The target is the SoxZ domain-containing protein from Burkholderiales bacterium RIFCSPHIGHO2_12_FULL_69_20, whose sequence here may be one domain of the whole. The binder is a nanobody of 121 residues. Each chain is numbered sequentially as shown, not by an antibody scheme.

Target sequence: MRTLIHGTDTLKRGVPGELRITLGHPMENGMRHDGYGNVVPRSIATRFECKLDGVLVLAADLYPAVAANPYIALWVRADGPGTLSFEWWGDWGFHHRETRAIQPT

Starting design: QVQLVETGGGSVQAGDSLTLSCAASERIDSDYTVGWYRQVPGKEREPVAALRLDTGVTNYADSVEGRFTISRDNAKNTMYLRMSSLKPEDTAVYYCAAGRSDVPYDEYDYWGQGTQVTVSS

Predicted structure:
Amino acid sequence: MRTLIHGTDTLKRGVPGELRITLGHPMENGMRHDGYGNVVPRSIATRFECKLDGVLVLAADLYPAVAANPYIALWVRADGPGTLSFEWWGDWGFHHRETRAIQPT
Amino acid sequence: QVQLVETGGGSVQAGDSLTLSCAASERIDSDYTVGWYRQVPGKEREPVAALRLDTGVTNYADSVEGRFTISRDNAKNTMYLRMSSLKPEDTAVYYCAAGRSDVPYDEYDYWGQGTQVTVSS
């Protein structure tokens, strides 16, 4: 499963820019039965945070109704070089963090 | 390659306690999560408890919360599941497992061969 983050390399200094973010995660909702009739246990991502230089840009809670590979679009304004972080938490110890250095032009 | 070996299973009566051990053949990286999973024949393997190695944060299935405790001894590369107030529905094969915290548990790298726990009424 791969995380996709688009838009970090096209930011303009002082101008809000869109980031499009997809977490590669199956989002098993706990209601599905396998081919033998057994309930597949719940395993979802439950929380996402985006920060610019440690300052929160957006936080989202995720729920079992969210489909696989959850997608988030958000807007960020950066006035100069910095670091974006993207962080997810989920069931059963799931944790994923990505960083992107940005150089707004 | 890490090998995981479970020990400590057995037959007990309802209300008894039992502690399972999971020995790892080498140190598991701190960006991993370790956990216990159980399976009743004909049913899907289900998570019981998980421990993030980098933070020490633990999680438990609702059905075992308050009764089971996951812990570890880093010096011995061993993780434990202390089970108290056991019920017949806790009867299962118990597996220990470990994988990177950035993958769901169905993608974990290492799984033990399991140890049987049987709880009689």
């Amino acid at each position: 499963m791969r995380t996709l983050i688009h838009g970090t390399d096209t930011l303009k200094r002082g101008v809000p820019g869109e980031l499009r973010i997809t977490l590669g995660h199956p989002m098993e909702n706990g209601m599905r039965h396998d081919g033998y009739g057994n309930v597949v246990p719940r395993s979802i991502a439950t929380r996402f945070e985006c920060k610019l230089d440690g300052v929160l840009v957006l936080a989202a809670d995720l729920y079992p109704a969210v489909a696989a590979n959850p997608y988030i679009a958000l807007w960020v304004r950066a006035d100069g070089p910095g670091t974006l972080s993207f962080e997810w938490w989920g069931d059963w110890g799931f944790h994923h963090r990505e960083t992107r250095a940005i150089q707004p032009t | 390659q890490v090998q995981l070996v479970e020990t400590g299973g057995g037959s007990v009566q309802a209300g008894d306690s039992l502690t399972l051990s999971c020995a790892a053949s080498e140190r598991i990286d701190s960006d991993y999560t370790v956990g216990w999973y159980r399976q009743v024949p004909g049913k899907e393997r289900e998570p019981v408890a998980a421990l993030r190695l980098d933070t020490g944060v633990t999680n438990y299935a609702d059905s075992v919360e308050g009764r089971f405790t996951i812990s570890r001894d880093n010096a011995k590369n061993t993780m434990y599941l202390r089970m108290s107030s056991l019920k017949p529905e806790d009867t299962a094969v118990y597996y220990c497992a470990a994988g990177r915290s950035d993958v769901p548990y169905d993608e974990y790298d290492y799984w033990g061969q399991g140890t049987q726990v049987t709880v009689s009424s």

Every structure and every outcome below comes from computation; no affinity has been measured, and whether any of these designs really binds is unknown.

In the starting model, the nanobody sits on target strand residues W89, D91 and F94 to H96, and on nearby loops that include H25, P26, P41, S43, W92 and G93. Target residue W92 is a hub: binder residues P47 (framework), A50 and N59 (CDR2) and Y105 (CDR3) all lie against it, and the side chain of Y108 (CDR3) hydrogen-bonds to its backbone. Binder T33 (CDR1) makes a side-chain hydrogen bond to the backbone of target G93, and R52 (CDR2) reaches G93 and H95. In CDR3, S101 and D102 pair backbone to backbone with target H95, while P104 rests on H25 and P26. The framework contributes a backbone hydrogen bond from G42 to target N38, and places E44 near D34, a residue of like charge.

The first step makes one change in CDR2, N59E. The N59E variant is likely to bind the target more avidly than the starting design, and it becomes the baseline. N59 simply lies against the target's W92. E59 keeps that contact and adds a side-chain hydrogen bond to the W92 backbone, although it also brings a negative charge close to target D91. The likely reading is that the added bond outweighs the repulsion.

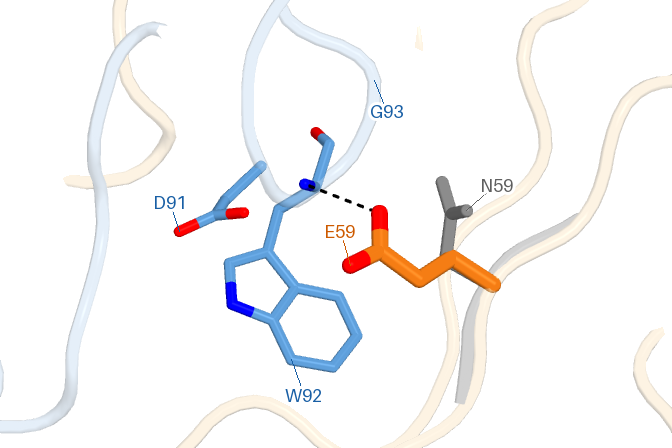
Close-up of N59E, with the old side chain in gray, the new one in orange and target residues D91, W92 and G93 in blue. Each close-up shows one of several predicted models, with close polar atoms joined by dashes; only those that persist from model to model count as bonds in the text.

The next step pairs E59N with V103S, the second change falling in CDR3. Next to the baseline, the E59N+V103S variant is predicted to bind far worse. E59 gives up its contacts at target W92, V103 was only just within reach of target F94, and the model no longer settles on a trustworthy pose. Since E59N merely restores the starting residue, V103S probably adds a cost of its own, perhaps because serine is smaller and more polar than valine.

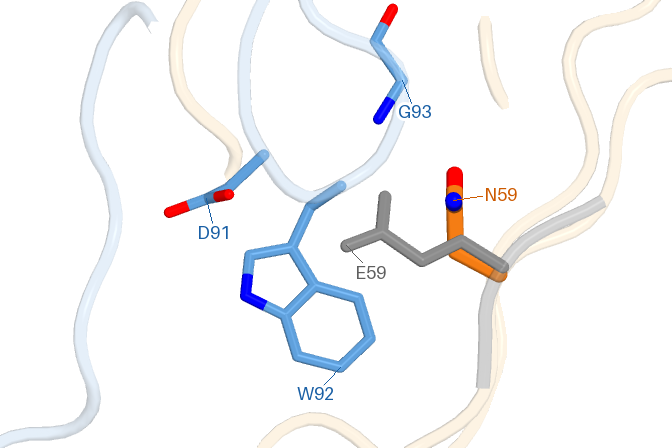
Close-up of E59N, drawn with target residues D91, W92 and G93.

Two neighbours in CDR3 change together in the following step, V103T and P104A. The predicted interface score for V103T+P104A is likely much worse than that of the baseline. The contacts hardly show why: T103 still grazes target F94 and now M1 as well, and A104 still rests on P26 as the proline did. One possible factor is that alanine offers less surface than proline, but the two changes cannot be separated.

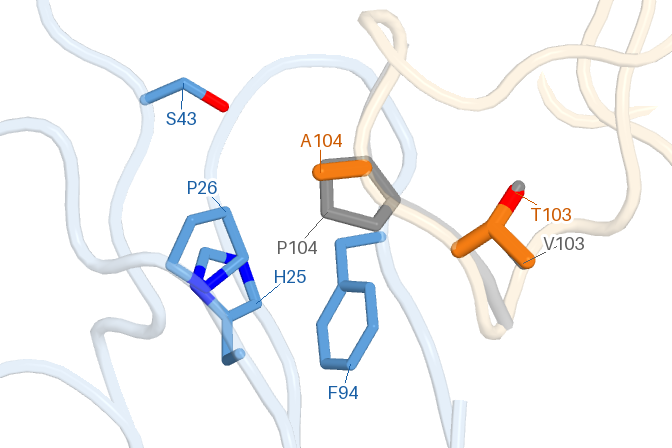
Close-up of V103T and P104A, drawn with target residues H25, P26, S43 and F94.

Another step alters three CDR3 positions at once: S101N, P104Y and Y108A. Honestly, the S101N+P104Y+Y108A mutant looks like a large step backward in the predictions. In the baseline, S101 pairs with the backbone of target H95, P104 rests on P26, and Y108 bonds to the backbone of W92. None of these contacts can be placed with confidence in the variant. Alanine has no polar group with which to replace the tyrosine's side-chain bond, which may be part of the loss.

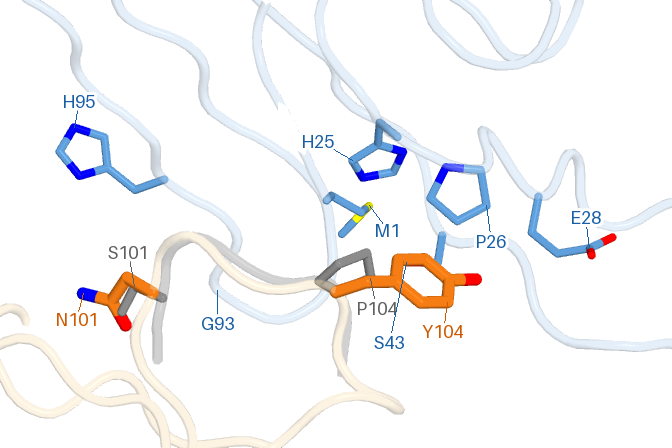
Close-up of S101N and P104Y, drawn with target residues M1, H25, P26, E28, S43, G93 and H95.

The step after that combines R52N and E59N in CDR2 with Y105I in CDR3. Binder with R52N+E59N+Y105I: a far weaker predicted hit than the baseline. The pose survives, but the contacts shift. N52 bonds to the backbone of target G93 yet loses R52's contact with H95. N59 stays on W92 and bonds to the G93 backbone instead of W92's. I105 keeps W92 but loses S43, and the G42 bond to N38 disappears. Asparagine is shorter than arginine, which plausibly explains the lost reach to H95.

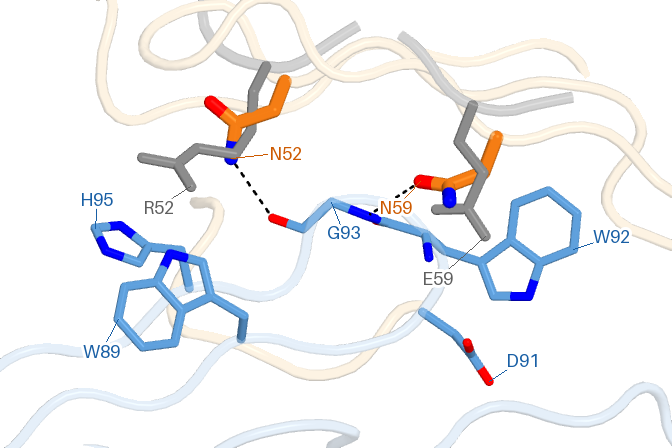
Close-up of R52N and E59N, drawn with target residues W89, D91, W92, G93 and H95.

The next step returns to CDR3 with D102S and P104T. With D102S+P104T, this binder is expected to grip the target better, so both changes are carried forward. S102 keeps everything D102 had, namely the backbone pairing with target H95 and the contact with H96. T104 touches H25 as well as P26, where the baseline's proline touches only P26. That wider contact may help, though the pair is tested together and neither change can claim the gain.

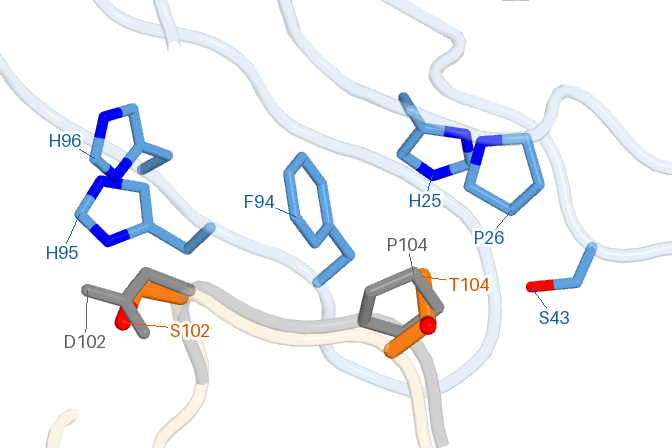
Close-up of D102S and P104T, drawn with target residues H25, P26, S43, F94, H95 and H96.

A single CDR2 change follows, A50E. The A50E variant is likely to bind the target far less avidly than the baseline. A50 is a small, uncharged residue lying against target W92. Glutamate is larger and carries a charge, and the model finds no dependable placement for it. The probable reason is that this spot against the tryptophan has little tolerance for added bulk and charge together.

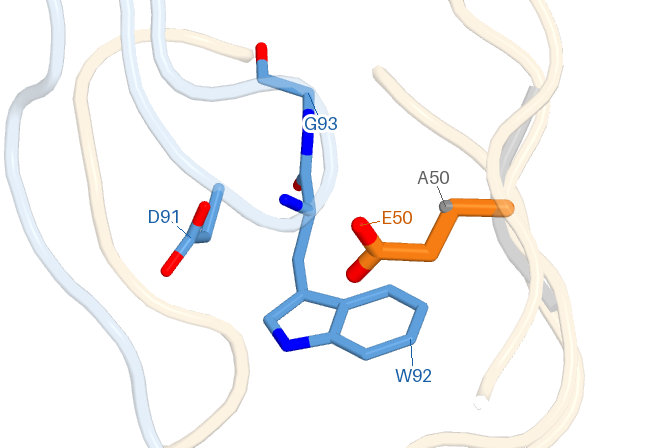
Close-up of A50E, laid onto the baseline's pose and drawn with target residues D91, W92 and G93.

Another single change tests CDR3 position 104 with T104S. Next to the baseline, the T104S variant is predicted to bind worse, a plain drop rather than a collapse. S104 still rests on target H25 and P26. Elsewhere, binder E107 gains a side-chain hydrogen bond to the backbone of M1, while G42 loses its bond to N38. Serine is threonine without a methyl group, so slightly thinner packing is a reasonable explanation.

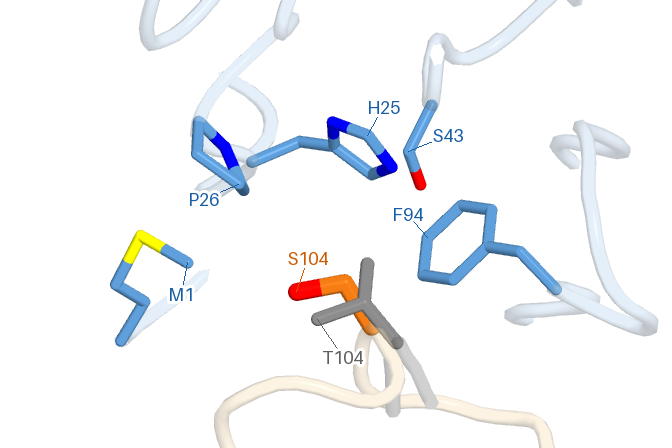
Close-up of T104S, drawn with target residues M1, H25, P26, S43 and F94.

Three CDR3 changes come next: S101A, Y105L and Y108K. The predicted interface score for S101A+Y105L+Y108K is likely far worse than that of the baseline. The baseline has S101 paired with target H95, Y105 lying on W92 and Y108 bonded to the W92 backbone; the variant has no reliable pose in which to find replacements. Leucine lacks tyrosine's aromatic ring, a possible weakness beside a tryptophan, but the combination hides each change's share.

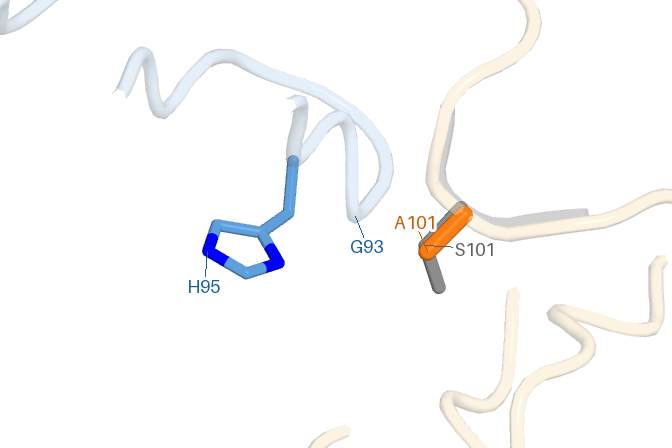
Close-up of S101A, drawn with target residues G93 and H95.

The following step makes S101A by itself. Honestly, the S101A mutant looks like a large step backward, as far as prediction can tell. This change is therefore enough to cause a severe drop without any partner. Yet A101 keeps the backbone pairing with target H95 and even lies against it, E46 gains contact with P41, and T104 gains M1. Only T33's packing on G93 is lost. The contacts don't account for the size of the fall; the loss of serine's polar hydroxyl is the obvious chemical difference.

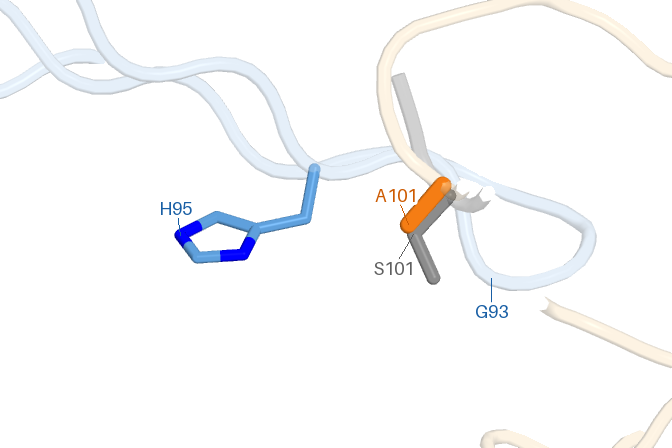
Close-up of S101A made alone, drawn with target residues G93 and H95.

The next step joins Y105D and E107K, both in CDR3. Binder with Y105D+E107K: a much weaker predicted hit than the baseline. Y105 lies on target W92, whereas E107 has only marginal contact with M1. The variant yields no trustworthy pose. Aspartate is small, charged and has no ring to set against the tryptophan, so it is the likelier culprit, although E107K also reverses a charge and cannot be cleared.

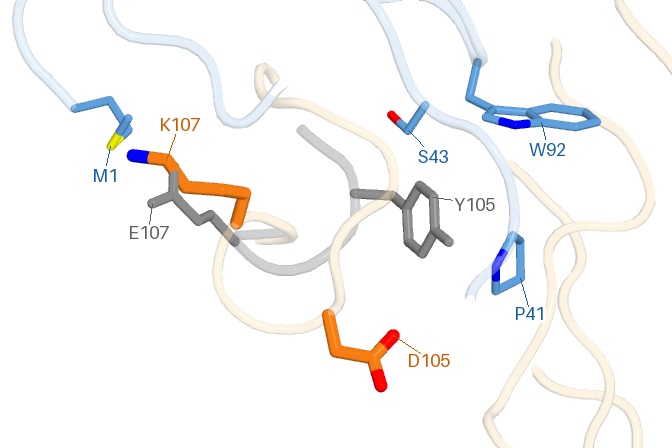
Close-up of Y105D and E107K, laid onto the baseline's pose and drawn with target residues M1, P41, S43 and W92.

CDR3 changes again in the step that pairs S101P with T104F. With S101P+T104F, this binder is predicted to grip the target far worse. S101's backbone pairing with target H95 and T104's contact with H25 and P26 both vanish from any confident model. Proline restricts the backbone, and the backbone is what bonds to H95 here, so S101P is a natural suspect. The much bulkier phenylalanine may contribute too.

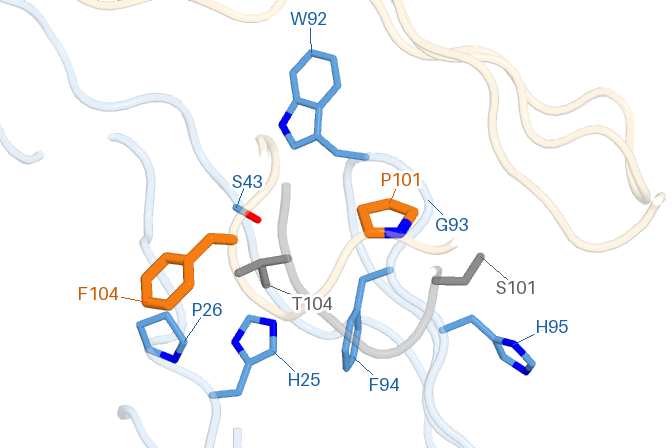
Close-up of S101P and T104F, drawn with target residues H25, P26, S43, W92, G93, F94 and H95.

The step that follows sets R52F in CDR2 beside V103G in CDR3. The R52F+V103G variant is likely to bind the target far less avidly than the baseline. R52 lies against target G93 and H95 and hydrogen-bonds to H95, while V103 only skirts F94. Neither replacement can be placed reliably. Phenylalanine has no polar group to renew the bond to H95, which probably matters, but the loss of valine's side chain is mixed in with it.

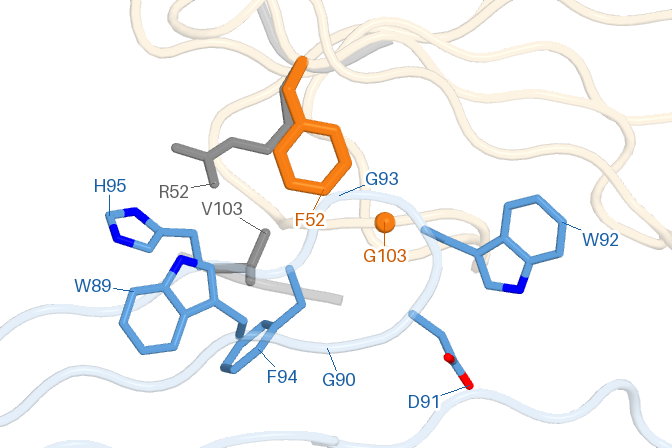
Close-up of R52F and V103G, laid onto the baseline's pose and drawn with target residues W89, G90, D91, W92, G93, F94 and H95.

Three more CDR3 changes form the next step: S102G, Y105F and Y108K. Next to the baseline, the S102G+Y105F+Y108K variant is predicted to bind far worse. This time the contacts remain readable. G102 keeps the backbone pairing with target H95 but loses H96, F105 still lies on W92, and K108 only brushes W92 where Y108 had a hydrogen bond to its backbone. The missing bond and the missing side chain at 102 are both plausible causes.

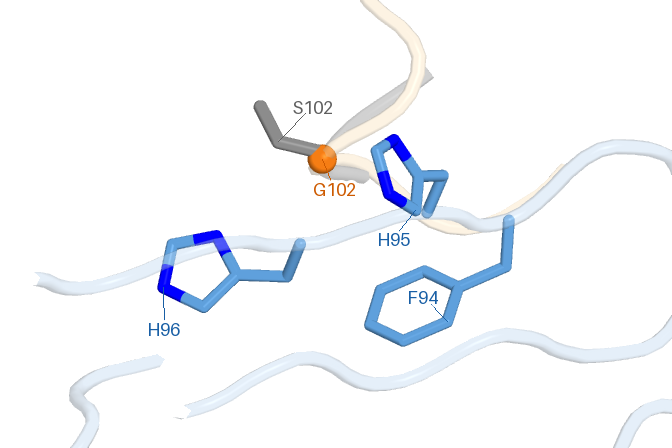
Close-up of S102G, drawn with target residues F94, H95 and H96.

A further step spans CDR2 and CDR3 with E59P, S101N and S102T. The predicted interface score for E59P+S101N+S102T is likely far worse than that of the baseline. E59's bond to the W92 backbone, its packing on D91 and W92, and the pairing of S101 and S102 with target H95 all lose their confident placement. Proline's side chain cannot form the hydrogen bond that glutamate makes, a likely part of the cost, though three changes are tangled together.

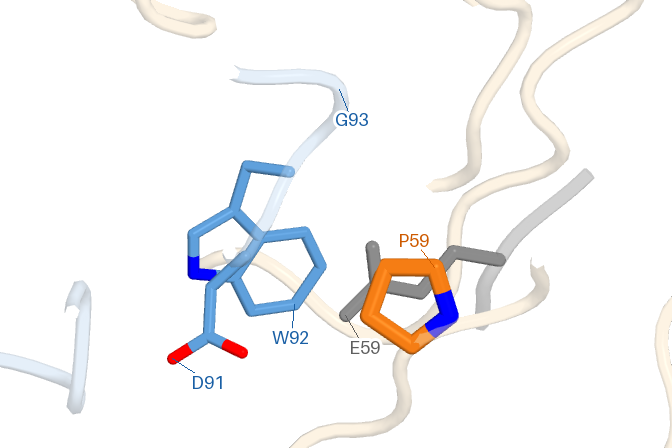
Close-up of E59P, drawn with target residues D91, W92 and G93.

The next step combines A50V in CDR2 with V103I and D106N in CDR3. Honestly, the A50V+V103I+D106N mutant looks like an improvement in the predictions, and it becomes the baseline. V50 still lies on target W92, I103 still just reaches F94, and position 106 has no steady target contact before or after. Valine and isoleucine each add a little greasy surface near an aromatic target residue, which may help; the contacts themselves barely change, and the credit cannot be divided.

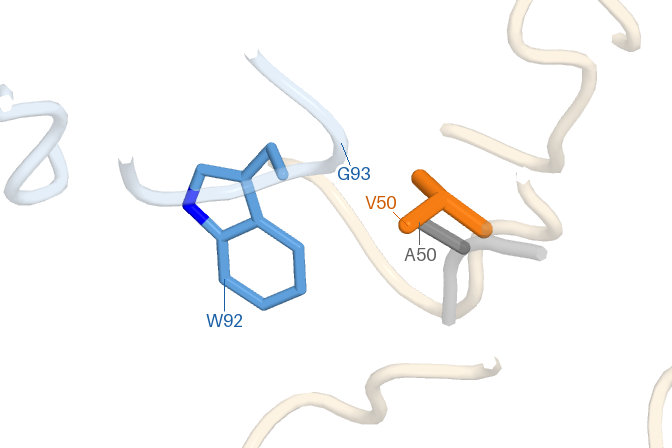
Close-up of A50V, drawn with target residues W92 and G93.

One step reaches into CDR1, joining T33V with S101N and Y105W. Binder with T33V+S101N+Y105W: a far weaker predicted hit than the baseline. V33 still packs on target G93 but loses T33's hydrogen bond to its backbone, as expected of a side chain without a hydroxyl. N101 keeps the backbone pairing with H95 and also lies against it, and W105 stays on W92. The lost bond may matter, but it is not isolated.

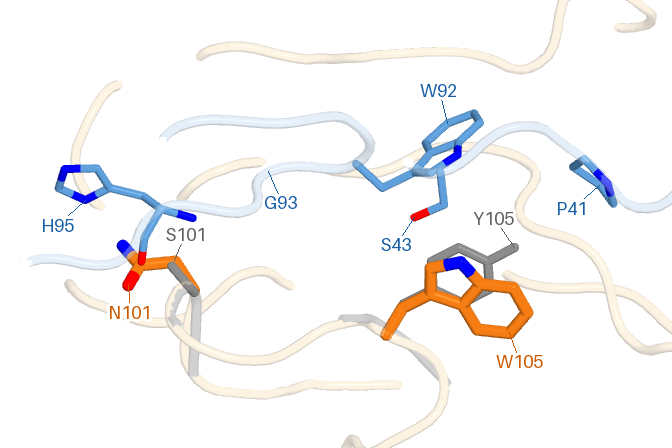
Close-up of S101N and Y105W, drawn with target residues P41, S43, W92, G93 and H95.

The best design overall is therefore the one carrying A50V, N59E, D102S, V103I, P104T and D106N. It is predicted to bind far better than the starting design, with a confidently modelled interface.

Final design: QVQLVETGGGSVQAGDSLTLSCAASERIDSDYTVGWYRQVPGKEREPVAVLRLDTGVTEYADSVEGRFTISRDNAKNTMYLRMSSLKPEDTAVYYCAAGRSSITYNEYDYWGQGTQVTVSS

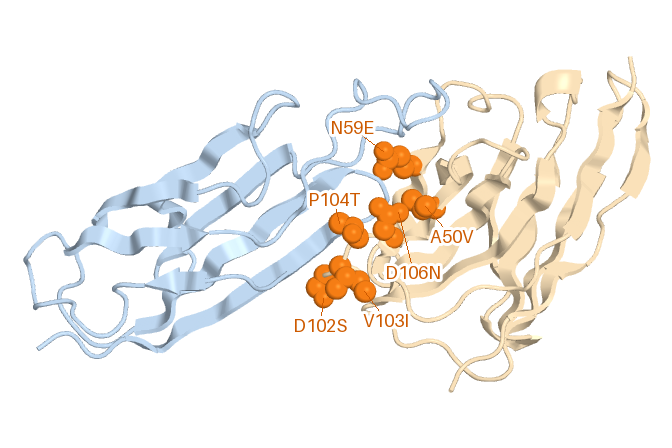
The whole final complex, with the target in pale blue, the binder in pale orange and the side chains that differ from the start as orange spheres.

What the predictions favor is a binder built around target W92 and the neighbouring strand. Against W92, position 50 wants a small, uncharged side chain: alanine and valine both serve, while glutamate alone is severely costly. Position 59 favors glutamate over asparagine, a preference tested in isolation, despite the nearby like charge of D91. Position 105 is best left as tyrosine. Aspartate, isoleucine and leucine all appear in failed combinations, but so do phenylalanine and tryptophan, so lying on W92 is not sufficient.

Along the strand, S101 is the clearest residue to protect. Alanine alone is predicted to be very damaging, and asparagine and proline occur only in combinations that fail. Serine also suits position 102, where glycine and threonine appear only in losing company. R52 offers charge and reach toward H95, which neither asparagine nor phenylalanine replaces well in the combinations tried. T33 is worth keeping for its hydrogen bond to G93.

Beside H25 and P26, threonine at 104 is favored over serine in a direct test; alanine, tyrosine and phenylalanine fare badly alongside other changes. At 103, valine or isoleucine looks safer than serine, threonine or glycine, though no change there is tested alone. Y108 is a cautious keep: its replacements fail only in company, and its bond to W92 is not among the final model's contacts. The framework contacts at G42, K43, E44 and P47 are never altered directly, so their value remains open, including that of E44 beside the like-charged D34.